Biochemist: Which surface of the target does this nanobody cover?

Structural biologist: The target is an HxlR-type helix-turn-helix protein, and the nanobody lies across its strands, the adjoining loops and the start of a helix. All structures and effects here come from comparing predicted interfaces, not from measurement.

Biochemist: Here are the sequences, numbered sequentially rather than by an antibody scheme.

Target: MNAVAGFAPNVLAAECPSRQVLKHLTSQWGVLVMLALRDGTQRFSALRRRIGGVSERMLAQTLQVLEADGLVLRVAYPVVPPHVDYALTPLGMAAAQRVAELTGWIEAHLPELLAARG

Starting nanobody: QVQLQESGGGLVQAGGSLRLSCAVSGSTSNIKKMDWYRQAPGKQRELVASLILEYHETYADSVKGRFTITRDNAKNTVYLQMNSLKPEDTAVYYCHAAEYYGGGSGKTINYWGQGTQVTVSS

Backbone model:
């Protein structure tokens, strides 16, 4: 990249806004939410069941942040009783594919990774 | 403002097919969800199908595999293809659109069509 410093996104630069998006996508719960939503729209309770160990508070915060980043849409249905789904936006689906490549690599190499821990 | 107009309802024999149309007019740039609902006499209105962000499709369990929601962006029209119709599909069918504002923060405006009657005889 031949751009002058500060004109191009750079995740290695401490002040770059790309750091915020990176933080949200690579957070413990952000990764897992993105993976779970690849299968289509999901209710909050379904996400909570699929993502072991996440509290309601942490899941809600994670969804809120991903929605603010434009990666997730909160979908309300005006029915009785009302319900809400969450869906990946087109940009969110693209990001989730990259997340899945990372987590797939971890799963495929888990024995090697655990053996290295010493 | 957004306006929705349904058409294509009618009387059909069980096992038959119908295609409902919902013509969408007005300012549509922030419409992120288009749905079909139905209401049978004496029952609560229920969701039939949703098209979210033009690609996520969801269906009520009772219609999965028989109904398909689609959109023609050139005509600003949403369709519900209903195959293998059963008498329990008899209802007034309503088109619904959700307009999102506030940057996707969950604030929405709901628009409804007038409804079109579908009657399935045995």
């Amino acid at each position: 990249m031949n751009a002058v410093a500060g004109f191009a996104p750079n995740v290695l630069a401490a002040e770059c806004p790309s750091r915020q998006v990176l933080k949200h996508l690579t957070s413990q719960w952000g990764v897992l939410v993105m993976l779970a939503l690849r299968d289509g729209t999901q209710r909050f309770s379904a996400l909570r069941r699929r993502i072991g160990g996440v509290s309601e508070r942490m899941l809600a915060q994670t969804l809120q942040v991903l929605e603010a980043d434009g990666l997730v849409l909160r979908v309300a249905y005006p029915v009785v009783p009302p319900h809400v789904d969450y869906a990946l936006t087109p940009l969110g689906m693209a990001a989730a594919q990259r997340v899945a490549e990372l987590t797939g690599w971890i799963e495929a190499h888990l024995p090697e990774l655990l053996a290295a821990r010493g | 403002q957004v306006q929705l107009q349904e058409s294509g309802g009618g009387l059909v024999q069980a096992g038959g097919s119908l295609r409902l149309s919902c013509a969408v007019s007005g300012s549509t740039s922030n419409i992120k969800k288009m749905d079909w609902y139905r209401q049978a006499p004496g029952k609560q209105r229920e969701l039939v199908a949703s098209l979210i962000l033009e690609y996520h499709e969801t269906y009520a369990d009772s219609v999965k595999g028989r109904f398909t929601i689609t959109r023609d962006n050139a005509k600003n029209t949403v369709y519900l293809q209903m195959n293998s119709l059963k008498p329990e599909d008899t209802a007034v069918y309503y088109c619904h659109a959700a307009e999102y504002y506030g940057g996707g923060s969950g604030k929405t405006i709901n628009y409804w069509g007038q409804g079109t009657q579908v009657t399935v005889s045995s």

Each design mutates the best so far, the parent. What does K33V do in CDR1?

Structural biologist: K33 rests against target V75. The mutant ranks far better and becomes the parent. V33 keeps that contact, and binder S50 now meets target Y77. A compact hydrophobic group probably suits V75 better than a long, charged one.

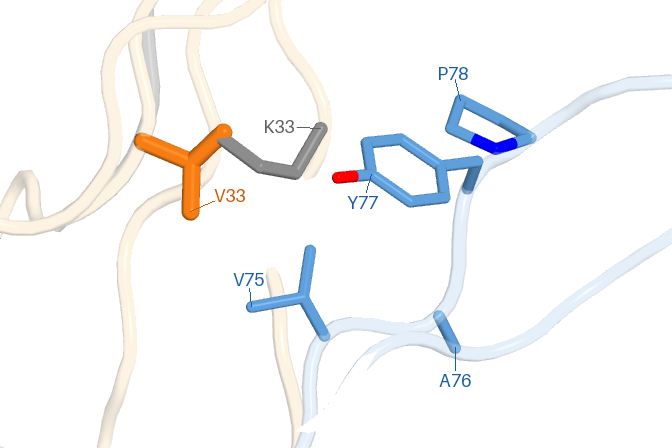
K33V near target V75 and Y77, with the old side chain gray, the new one orange and target residues blue. Only one of the repeated predictions is pictured each time, with dashes for its possible hydrogen bonds; the text follows the consensus of the predictions, so the two can differ.

Biochemist: And M34L, next door?

Structural biologist: M34 has no consistent contact with the target. The design ranks about the same, so the parent stays. Leucine makes no steady contact either.

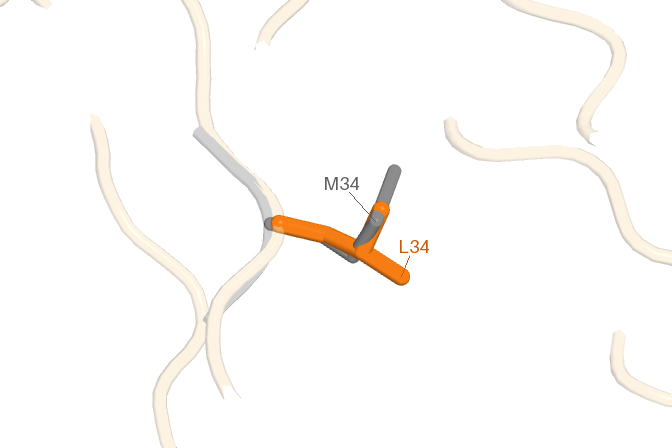
M34L, with no target residue close enough to draw.

Biochemist: What about L53F in CDR2 with A98M in CDR3?

Structural biologist: L53 touches target L73 and T89, while A98 has no steady partner. The pair outperforms in silico and is carried forward. F53 additionally reaches target P90, M98 reaches V75, and binder Y55 picks up M93. Both larger side chains plausibly cover more nonpolar surface, though I can't divide the credit.

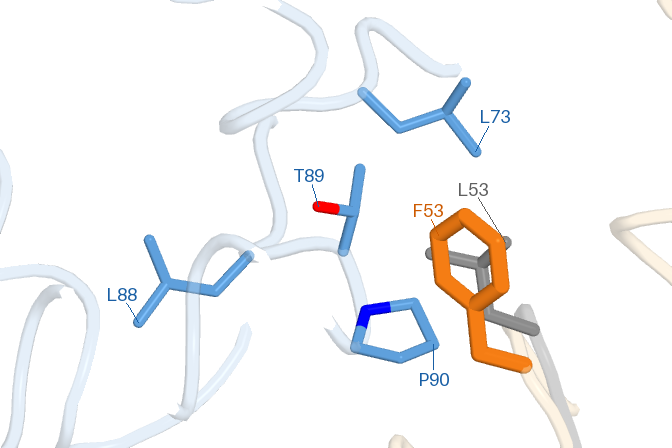
L53F beside target L73, T89 and P90.

Biochemist: Suppose we add F53Y and T58I, both in CDR2?

Structural biologist: F53 lies against target L73, T89 and P90, and T58 against T41. The modelled interaction gets weaker. Both replacements keep those partners, and binder M98 gains target Y77, so contacts don't explain it. Adding a hydroxyl at 53 or removing one at 58 could be responsible.

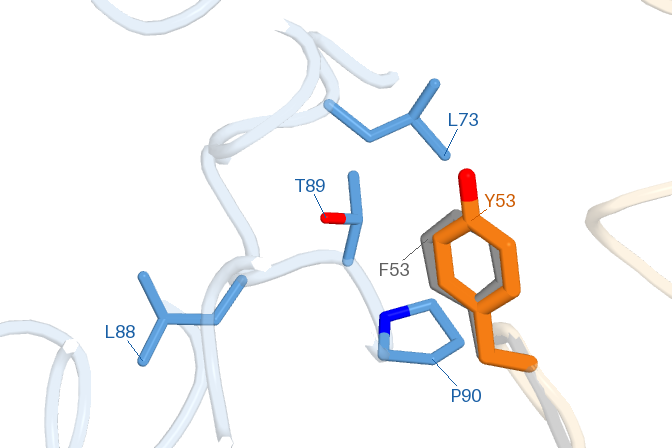
F53Y beside target L73, T89 and P90.

Biochemist: How about D35Y in CDR1 with I52V?

Structural biologist: D35 grazes target Y77, and I52 sits against V75 and A87. This design is far less likely to bind, by the model, which cannot place it reliably. Tyrosine might crowd the interface, or valine might leave a gap, but there are no trustworthy contacts to check.

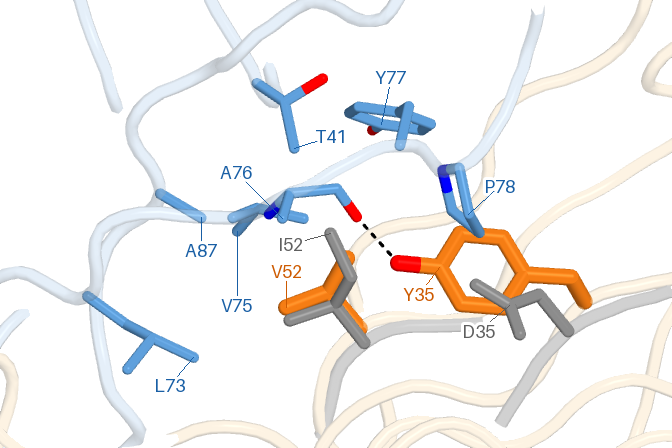
I52V and D35Y with target V75, Y77 and A87.

Biochemist: What happens with Y55R and E57T in CDR2?

Structural biologist: Y55 hydrogen-bonds to the backbone of target L88 and T89 and touches P90 and M93; E57 has no steady partner. The design ranks far worse. R55 retains only M93, T57 engages nothing, and binder K32 loses target L73. I suspect arginine fits this largely nonpolar spot poorly.

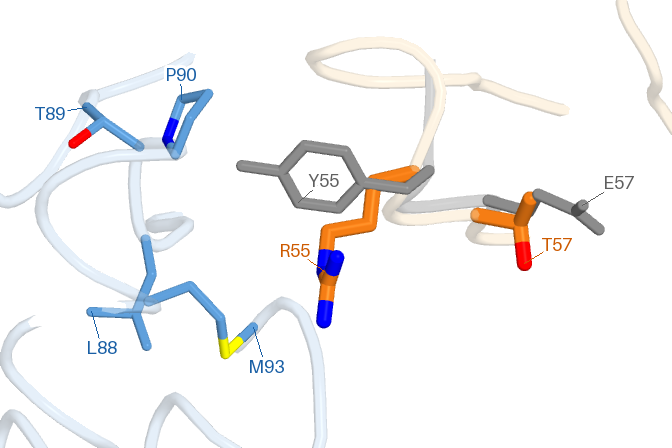
Y55R and E57T with target L88, T89, P90 and M93.

Biochemist: And F53E with Y55T?

Structural biologist: These replace the rings that share target P90, with F53 also covering L73 and T89. The combination is computed to be strongly unfavorable. E53 keeps L73 and P90, but T55 has no stable contact, and binder K32 again loses L73. Charge beside nonpolar residues and a shorter reach may both cost something.

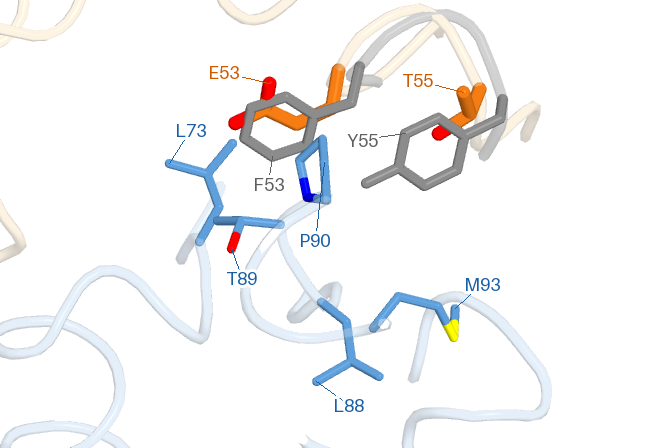
F53E and Y55T near target L73, T89 and P90.

Biochemist: What does S50W do by itself?

Structural biologist: S50, in CDR2, rests against target Y77. The mutant underperforms in silico. W50 hydrogen-bonds to target Y77 and D85 and presses against Y77 and H83, yet binder R45 loses a hydrogen bond to the P78 backbone. The bulky ring may disturb how that loop sits, outweighing the added contacts.

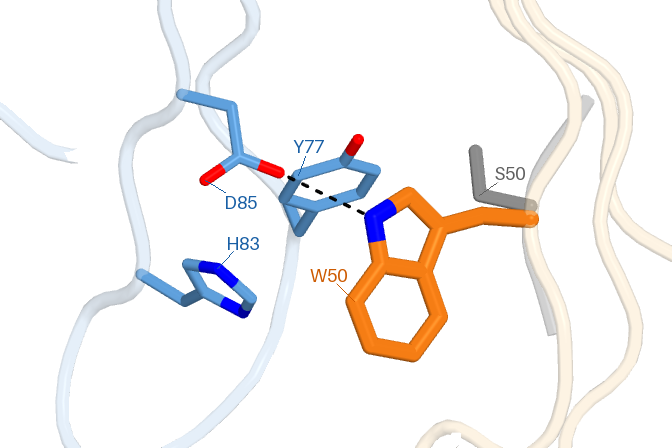
S50W among target Y77, H83 and D85.

Biochemist: What about D35G with Y55I?

Structural biologist: D35 only brushes target Y77, whereas Y55 has its backbone hydrogen bonds and its contacts with P90 and M93. The modelled interaction gets stronger, making this the parent. G35 has no steady contact, I55 keeps just P90, and binder N110 touches target P78. So those hydrogen bonds are dispensable here. Removing a charge near Y77 may help, or isoleucine may suit P90; neither mutation is tested alone.

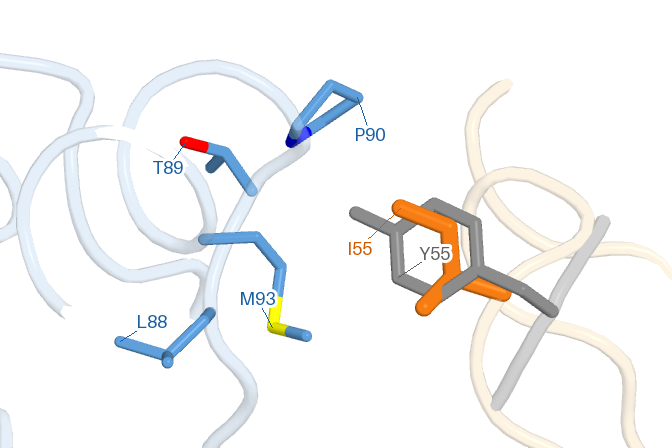
Y55I near target L88, T89, P90 and M93.

Biochemist: How do H56M and M98F fare?

Structural biologist: H56, in CDR2, touches target T41 and A87 and hydrogen-bonds to the L88 backbone; M98 touches V75. The design ranks far worse. M56 retains only A87, while F98 keeps V75. Binder K32, I55 and Y100 also lose contacts. Methionine cannot replace histidine's polar interaction, and a rigid ring at 98 might displace its neighbors.

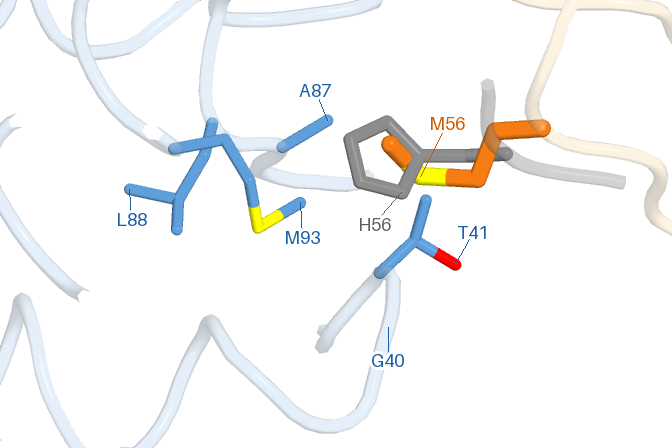
H56M near target T41, A87 and L88.

Biochemist: And T58G with Y100G?

Structural biologist: In this parent T58 hydrogen-bonds to target T41. Y100, in CDR3, lies against L73 and hydrogen-bonds to the R74 backbone. By the model, binding becomes far less likely. Neither glycine holds a contact, and the nanobody shifts: its H56 and Y101 make new contacts, but K32, V33 and I52 lose some. The removed side chains may together hold it in position.

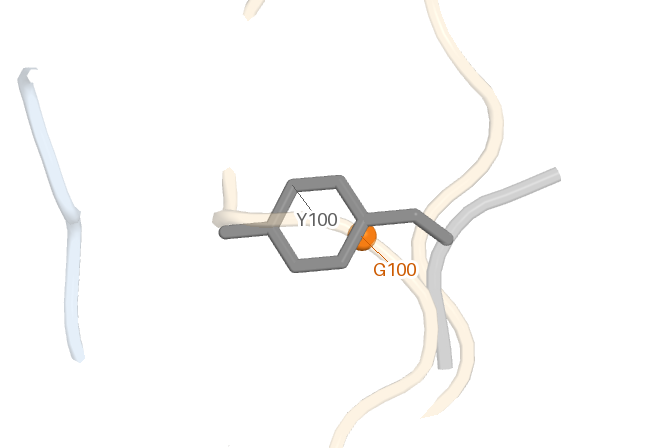
Y100G, with the old binder laid onto the new pose and no target residue close enough to draw.

Biochemist: Does reversing a charge with E57K matter?

Structural biologist: E57 has no lasting target contact. The mutation is computed to be roughly neutral and isn't kept. K57 has none either, which suggests a tolerant position and points further toward Y55R as the problem in the design containing E57T.

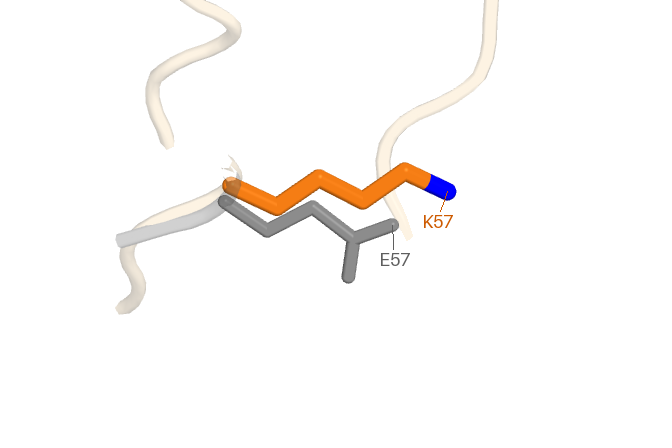
E57K, with no target residue close enough to draw.

Biochemist: What if S50W comes with H96W in CDR3?

Structural biologist: S50 now both touches and hydrogen-bonds to target Y77, and H96 touches P78. The pair ranks worse. W50 preserves both interactions, W96 adds Y77, and binder Y37 gains a hydrogen bond to the P78 backbone. Those contacts don't explain the decline, though it agrees with S50W alone.

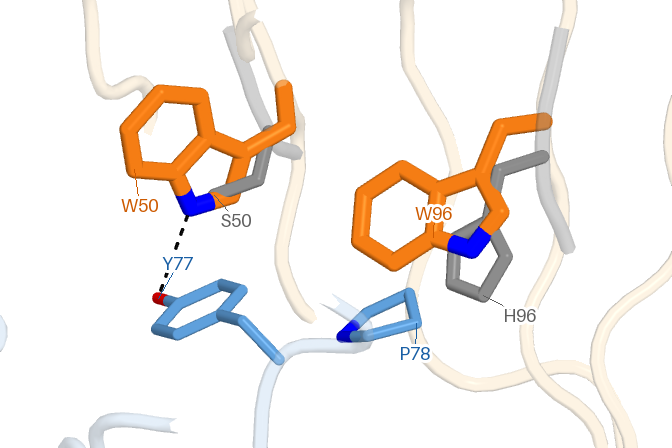
S50W and H96W beside target Y77 and P78.

Biochemist: What about F53I with I55F, swapping their side chains?

Structural biologist: F53 covers target L73, T89 and P90, and I55 touches P90. The swap underperforms by a wide margin in silico. I53 loses steady contact, F55 meets target A87, L88 and M93 instead, and binder H56 loses A87 and its L88 hydrogen bond. The relocated ring may intrude on the histidine, so placement seems to matter beyond hydrophobicity.

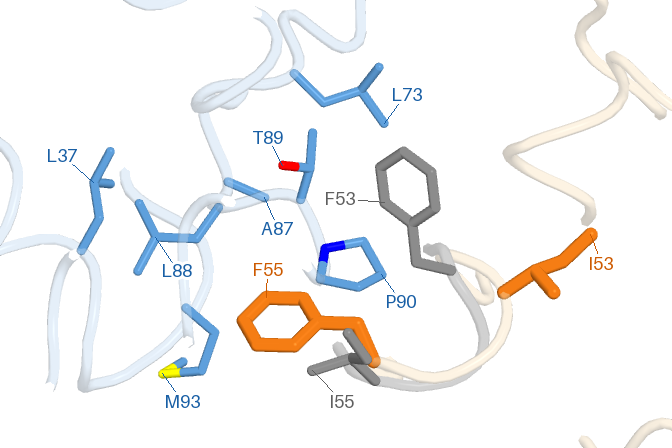
I55F and F53I near target L73, A87, L88 and M93.

Biochemist: And I52T with I55T?

Structural biologist: I52 contacts target V75 and A87, and I55 contacts P90. The modelled interaction weakens. T52 only skims L73, V75 and A87, and T55 has no steady partner. Binder F53 gains target L88, but M98 loses V75 and S50 its hydrogen bond. Threonine is branched like isoleucine, yet probably too short and polar at one or both sites.

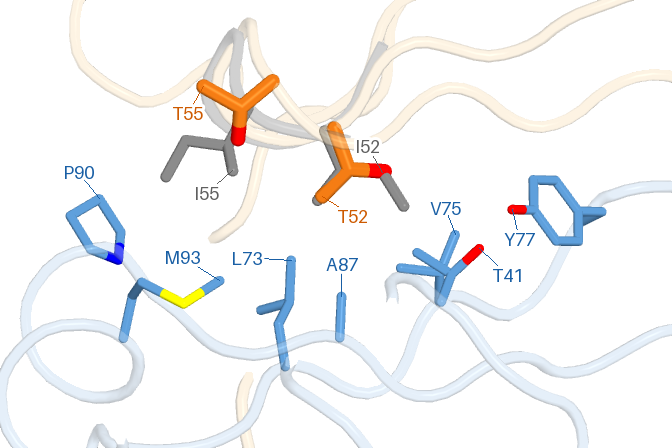
I52T and I55T near target V75, A87 and P90.

Biochemist: What do M98R and N110A do in CDR3?

Structural biologist: M98 lies against target V75, and N110 against P78. Together the mutations are computed to be unfavorable. R98 merely grazes A76 and P78, A110 has no steady contact, binder K32 loses target L73, and S50 and Y100 lose hydrogen bonds. Giving up nonpolar cover on V75 is one plausible cause.

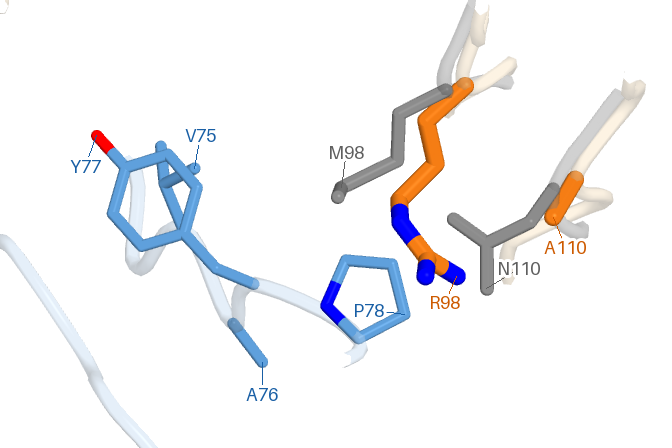
M98R and N110A near target V75, A76 and P78.

Biochemist: How about Y100F with N110H?

Structural biologist: Y100 touches target L73 and bonds to the R74 backbone, while N110 touches P78. The ranking is essentially unchanged, so the parent stays. F100 keeps L73 without the hydrogen bond, and H110 keeps P78. The ring at 100 probably matters more than its hydroxyl.

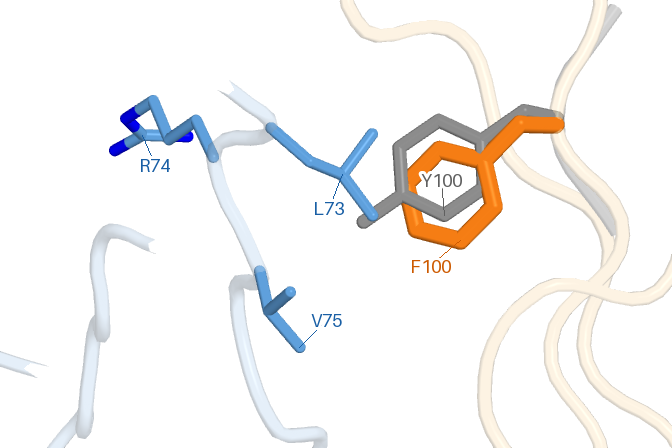
Y100F beside target L73, R74 and V75.

Biochemist: Which design comes out best overall?

Structural biologist: The one carrying K33V, D35G, L53F, Y55I and A98M. It ranks far better than the start, with a confidently predicted interface.

Final nanobody: QVQLQESGGGLVQAGGSLRLSCAVSGSTSNIKVMGWYRQAPGKQRELVASLIFEIHETYADSVKGRFTITRDNAKNTVYLQMNSLKPEDTAVYYCHAMEYYGGGSGKTINYWGQGTQVTVSS

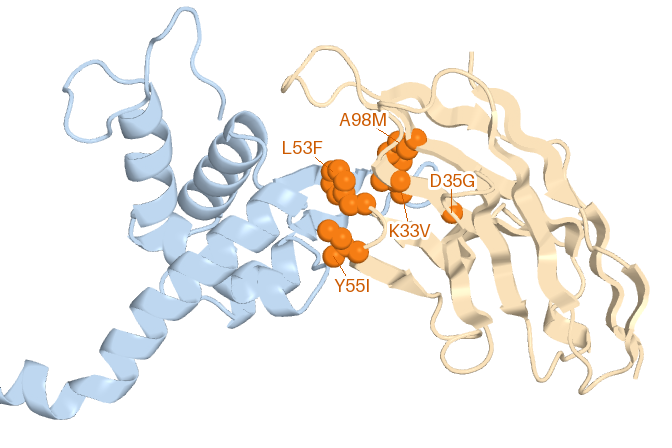
The final complex, with the target pale blue, the binder pale orange and side chains that differ from the start as orange spheres.

Biochemist: So what does this target want from a binder?

Structural biologist: The predictions favor well-fitted hydrophobic side chains over target L73, V75, A87 and P90. On the binder, that means valine at 33, isoleucine at 52 and 55, phenylalanine at 53, methionine at 98 and an aromatic ring at 100. They also favor keeping binder H56 and T58 as polar partners for the target's L88 backbone and T41. Near target Y77, small residues at binder 35 and 50 do best, while binder Y37, L47, H96, N110 and W112 cover the target loop from Y77 to V79.

They disfavor tryptophan at binder 50, charge at 33, 53, 55 or 98, and trimming hydrophobic contacts to threonine or glycine. Only the preferences at 33 and 50 rest on single mutations, so the others are less certain. Extra contacts alone don't guarantee stronger predicted binding.